# Fitting a nanobody to a UspA domain

A protein surface that mixes oily side chains with polar and charged ones poses a chemical problem: a binder has to cover the nonpolar parts without stranding polar groups away from water. Our example is a UspA domain-containing protein from Oscillatoria, and our binder is a nanobody of 113 residues.

Here is the target: MAEILLVLTNPYGYEKALHLAFEEAKQADSLFRVTFIIDPEALDDLMRDLGENGWLGIGSRRSLQISMMEGYRALATDILEEVTRRAVSLGIAVKTEVNEEGIRSYLSGLGTPGPEKIFVSGSHALGPLIQTLDCPLEWLPED

And here is the starting nanobody: EVQLVESGGGVVQPGGSLRLSCVASRINFDLLIAAWYRQTPGNQRDWLATILSDGTTYYADSVKGRFTVSRDNAKNTVYLQMNSLRPEDTALYYCRDLYSNYWGQGTLVTVSS

The structures and binding changes we discuss are a computational model's predictions, not observations. Numbering runs sequentially along each chain rather than following an antibody scheme. Each trial mutates the best design so far, which we call the parent sequence. At the outset, the model cannot place the nanobody on the target with confidence.

## Trial 1: I27L+D97P

The I27L+D97P variant's predicted binding underperforms that of the parent sequence. One mutation rearranges an aliphatic side chain in CDR1, and the other puts a rigid proline in place of a CDR3 acid. Neither design has a reliable pose, so contacts cannot explain the decline.

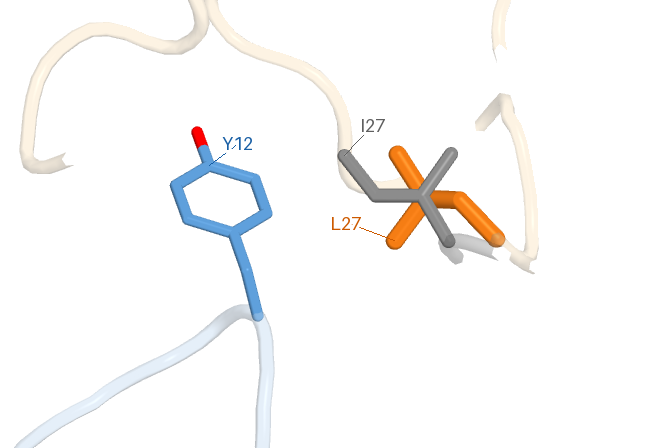
I27L near target Tyr12, with the old binder laid onto the new pose, the old side chain gray, the new one orange and target residues blue. These views use one predicted model apiece and draw its polar contacts as dashes; the description keeps to bonds found in a majority of the models.

## Trial 2: I33S

For binding to the target, I33S is predicted to be detrimental. This CDR1 position trades a branched hydrocarbon for a small hydroxyl side chain. Losing nonpolar surface may matter, but the placement remains too uncertain to tell.

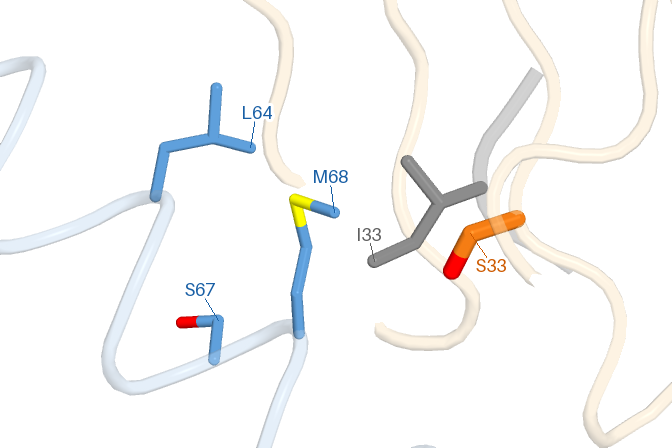
I33S beside target Leu64, Ser67 and Met68.

## Trial 3: I33E+Y99F

In the presence of I33E+Y99F, modelled binding appears diminished. Position 33 now takes a negative charge, while Tyr99 in CDR3 loses its hydroxyl. We have no dependable pose and cannot divide the blame.

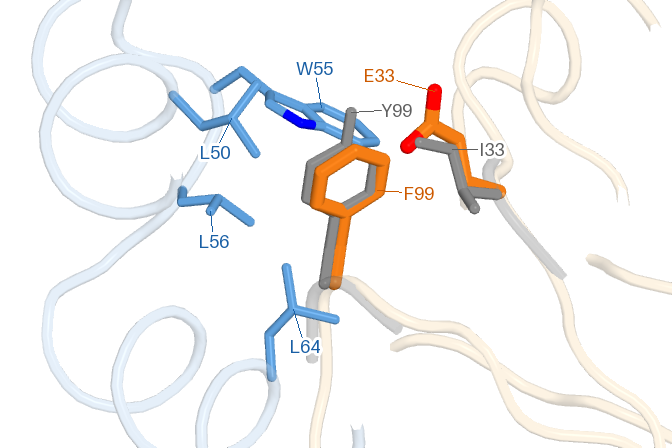
I33E+Y99F, with the old binder overlaid on the new pose, and target Leu50, Trp55, Leu56 and Leu64.

## Trial 4: L31Y+Y99E

Once L31Y+Y99E is made, the binder is expected to grip the target more loosely than the parent sequence does. CDR1 gains an aromatic ring, and CDR3 exchanges one for a carboxylate. Where either would meet the target is unresolved.

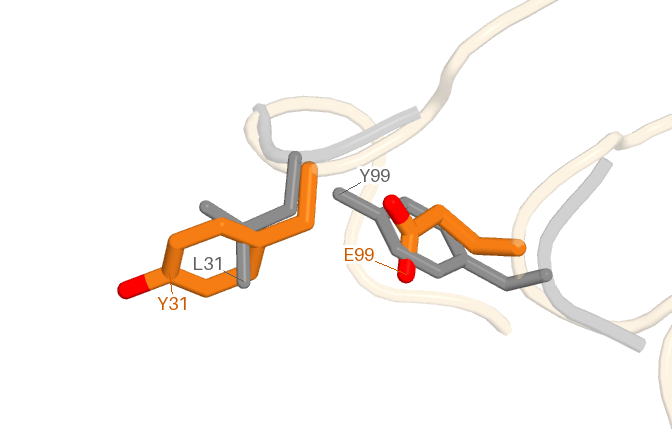
L31Y+Y99E, with the old binder overlaid on the new pose and no target residue near enough to draw.

## Trial 5: Y58F+Y99T

The Y58F+Y99T variant's computed binding parallels that of the parent sequence. Here a pose does emerge: Phe58 in CDR2 rests on target Ser89, and the small Thr99 grazes target Val94 and Lys95. These sparse contacts bring no evident advantage, and we keep the starting sequence.

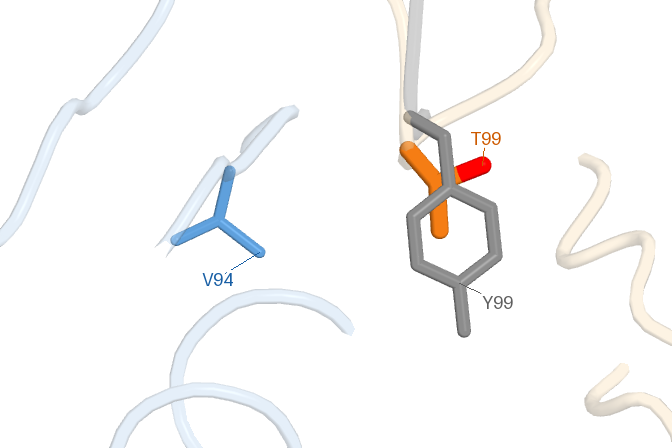
Y99T near target Val94, with the old binder overlaid on the new pose.

## Trial 6: Y99H

For binding to the target, Y99H is predicted to be neutral. Histidine offers CDR3 a smaller, more polar ring, but the nanobody still finds no convincing placement. The parent sequence is unchanged.

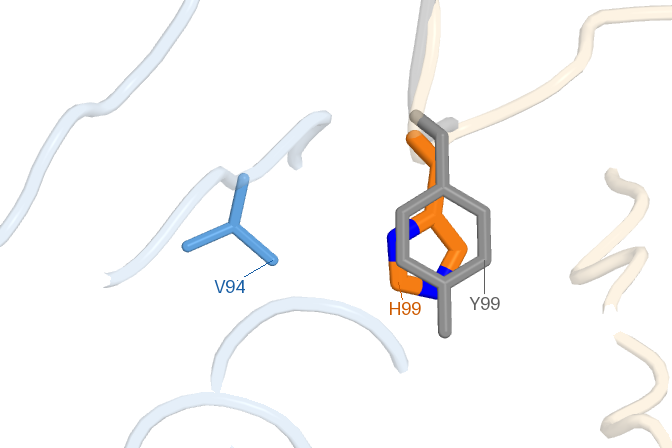
Y99H near target Val94, with the old binder overlaid on the new pose.

## Trial 7: S100F

In the presence of S100F, predicted binding appears enhanced. The nanobody now has a defined pose, with Phe100 of CDR3 lying against target Asn10, Pro11, Tyr72 and Leu75. The ring thus spans a loop and a helix of the target, probably burying nonpolar surface that serine is too small and polar to cover. We carry S100F forward.

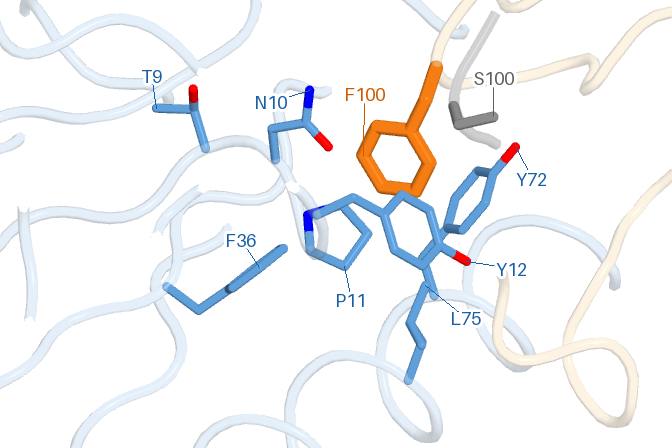
S100F among target residues including Asn10, Pro11, Phe36, Tyr72 and Leu75.

## Trial 8: Y99L

Once Y99L is made, the binder is expected to grip the target far more tightly than the parent sequence does. The old Tyr99 hydrogen-bonds to the backbone of target Asp39 and leans on target Leu43 and Tyr72. Leu99 instead settles against Met68, Gly71 and Tyr72 of the target helix, keeping the hydrogen bond from its own backbone to Tyr72. Glycine leaves a hollow on a helix surface, and leucine plausibly fits it better than a long, flat ring.

Elsewhere, binder Phe100 reaches target Phe36, and binder Tyr58 trades packing on target Ser63 for Leu56. Framework Gln44 and Asp46 lose their respective contacts with target Asn53 and Trp55, apparently an affordable price. Y99L joins the parent sequence.

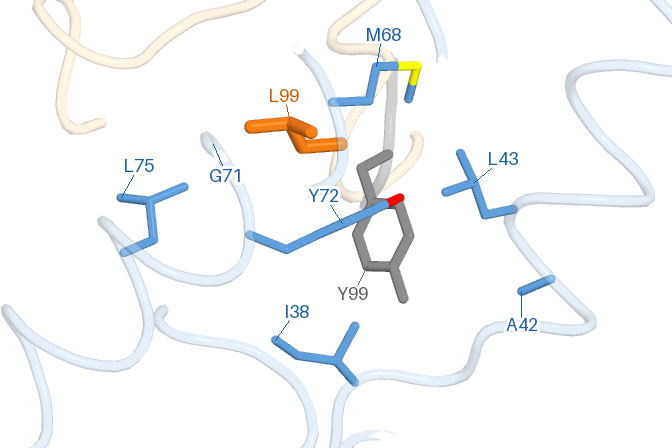
Y99L among target residues including Leu43, Met68, Gly71 and Tyr72.

## Trial 9: D30R+L52I

The D30R+L52I variant outperforms the parent sequence in predicted binding. In CDR1, Asp30 has no lasting partner, whereas Arg30 forms a salt bridge with target Asp78. In CDR2, Ile52 sits on target Ser67 just as leucine does. The contacts of binder Gln44, Asp46 and Tyr58 with target Asn53, Trp55 and Ser63, respectively, also return. Charge pairing is a tempting explanation, but neither mutation is tested alone. We keep both.

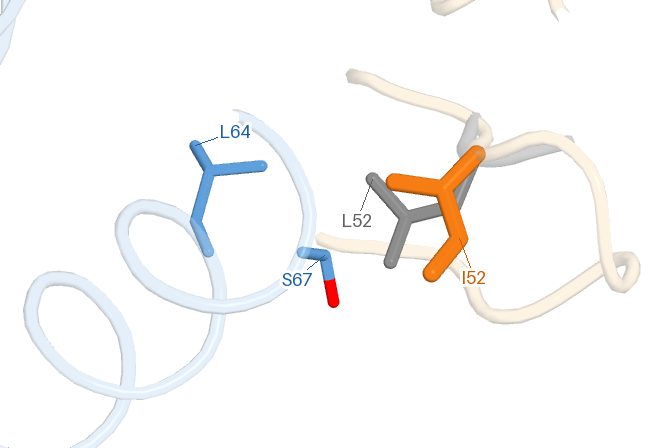
L52I beside target Leu64 and Ser67.

## Trial 10: Y58F+L99Y

For binding to the target, Y58F+L99Y is predicted to be strongly detrimental. Without its hydroxyl, residue 58 loses hydrogen bonds to target Ser63 and the Leu64 backbone. It still lies against those residues but leaves Leu56 and Ser60. Meanwhile, Tyr99 gives up target Gly71, and binder Phe100 parts from target Phe36. Undoing the earlier leucine gain probably contributes, though the missing hydroxyl may too. We discard the pair.

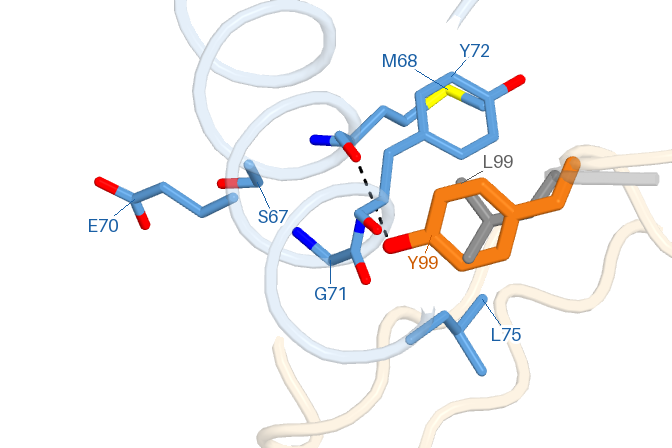
L99Y with target residues including Met68, Gly71 and Tyr72.

## Trial 11: R96L

In the presence of R96L, computed binding appears unaffected. Arg96, at the base of CDR3, only brushes target Leu46, and leucine makes no persistent contact. There seems to be little at stake here, so the parent sequence keeps arginine.

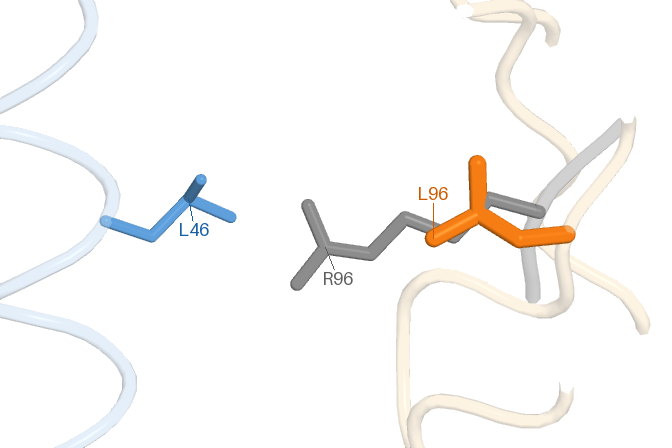
R96L near target Leu46.

## Trial 12: I27F

Once I27F is made, the binder is expected to hold the target far more loosely than the parent sequence does. Both side chains lie against target Tyr12, but with phenylalanine, the neighboring binder residue Asn28 loses its backbone hydrogen bond to that tyrosine. The bulkier ring may nudge CDR1 out of hydrogen-bonding position. Ile27 stays.

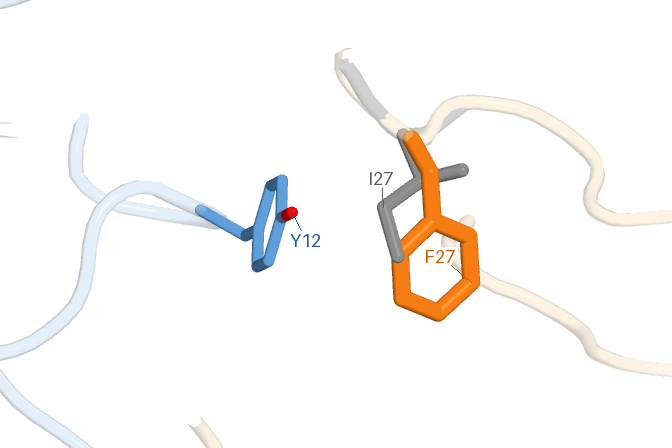
I27F beside target Tyr12.

## Trial 13: R30I+Y59E

The R30I+Y59E variant's predicted binding roughly matches that of the parent sequence. Ile30 forfeits the salt bridge to target Asp78, while residue 59 in CDR2 skims target Trp55 and Leu56 as either tyrosine or glutamate. This should make us cautious about crediting Arg30 for the earlier gain. Its salt bridge may be worth little in competition with water, or Glu59 may offset the loss. Neither mutation is kept.

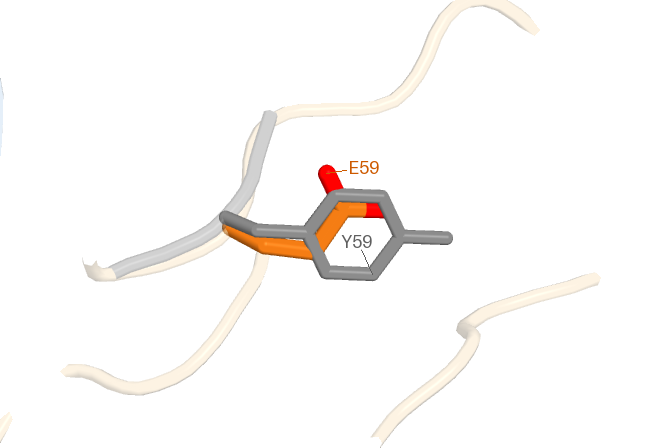
Y59E, with no target residue close enough to draw.

## Trial 14: L98K

For binding to the target, L98K is computed to be highly detrimental. Leu98 in CDR3 touches target Leu46 and Met68, while lysine retains only Leu46. The pose also shifts. Binder Asn28 leaves target Leu75 and Asp78 to lean on Tyr12, and binder Leu31 moves from target Ala74 toward Gly71 and Tyr72. The likely cause is the cost of placing a charge among oily side chains. We keep leucine.

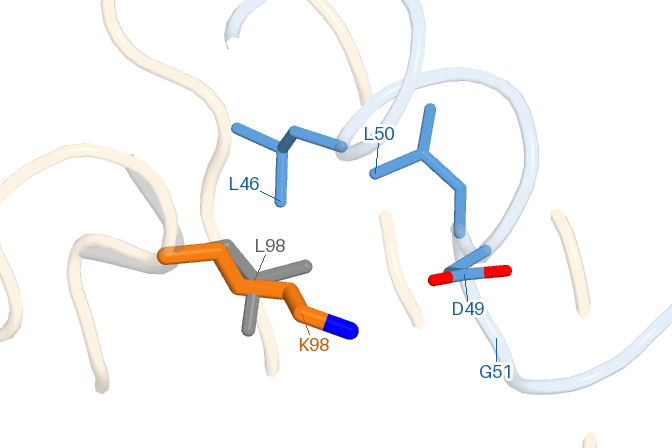
L98K near target Leu46, Asp49, Leu50 and Gly51, with the old binder overlaid on the new pose.

## Trial 15: Y102E

In the presence of Y102E, modelled binding appears greatly diminished. Tyr102, at the end of CDR3, hydrogen-bonds to target Asn10 and Glu142 and rests against Tyr12. With glutamate, the model no longer finds a trustworthy pose. Loss of the ring and repulsion from target Glu142 are both plausible reasons, and tyrosine remains.

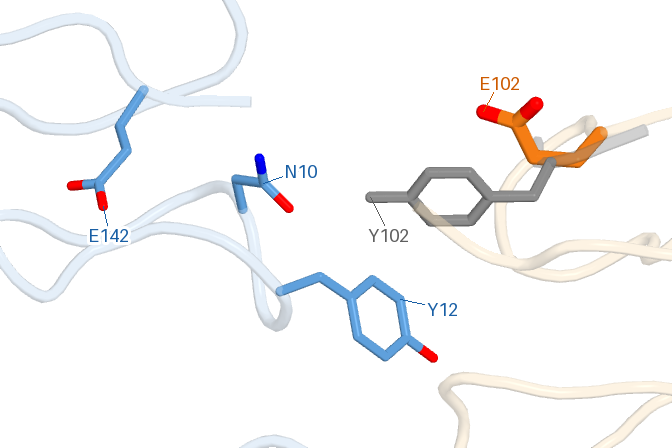
Y102E with target Asn10, Tyr12 and Glu142.

## Trial 16: L98I+F100Y

Once L98I+F100Y is made, the binder is expected to grip the target about as tightly as the parent sequence does. Ile98 preserves the contacts with target Leu46 and Met68, and Tyr100 keeps all of phenylalanine's partners except target Phe36. Binder Leu31 picks up target Asp78, while binder Tyr58 lets go of target Leu56. These conservative mutations seem tolerated together, but we do not carry them forward.

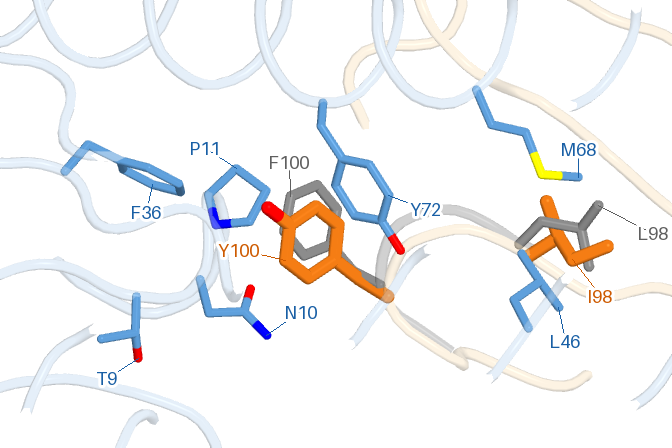
L98I+F100Y among target residues including Asn10, Pro11, Phe36, Leu46, Met68 and Tyr72.

## Trial 17: L99S

The L99S variant underperforms the parent sequence in predicted binding. Ser99 still touches target Tyr72 and keeps its backbone hydrogen bond there, but no longer reaches Met68 or Gly71. Binder Tyr58 and Phe100 also lose target Leu56 and Phe36, respectively. Since the backbone bond survives, we can infer that leucine's nonpolar bulk matters in itself. Leu99 stays.

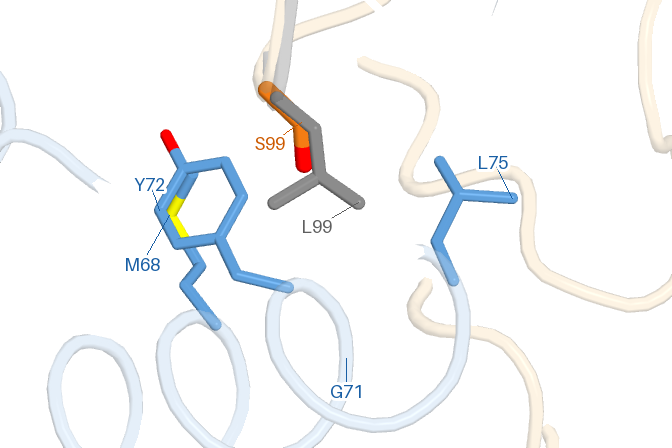
L99S beside target Met68, Gly71, Tyr72 and Leu75.

## The resulting design: D30R+L52I+Y99L+S100F

The best design overall comes from trial 9. It has a confidently modelled interface and is predicted to bind far better than the starting nanobody.

Its sequence is: EVQLVESGGGVVQPGGSLRLSCVASRINFRLLIAAWYRQTPGNQRDWLATIISDGTTYYADSVKGRFTVSRDNAKNTVYLQMNSLRPEDTALYYCRDLLFNYWGQGTLVTVSS

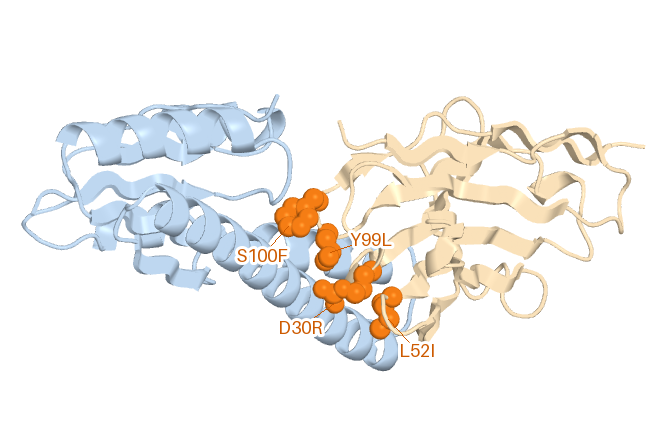
The whole final complex, with the target pale blue, the binder pale orange and the side chains of D30R+L52I+Y99L+S100F as orange spheres.

So what does this target want? Above all, the predictions favor a nonpolar stretch in CDR3. Position 98 suits a branched aliphatic side chain against target Leu46 and Met68. Position 99 suits leucine over target Met68, Gly71 and Tyr72, and position 100 an aromatic ring between target Pro11 and Tyr72.

Around that core, they favor Tyr102, bonding to target Asn10 and Glu142, and Ile27 beside target Tyr12. Binder Tyr58 and framework Trp47 extend the modelled interface toward target Leu56, though neither's contribution is isolated. Arg30 and Ile52 are favored as a pair, with the salt bridge apparently dispensable.

The predictions argue against lysine at 98, glutamate at 102, phenylalanine at 27, and serine or tyrosine at 99. The design they prefer fills the oily center with side chains of matching shape and leaves the surrounding hydrogen bonds intact.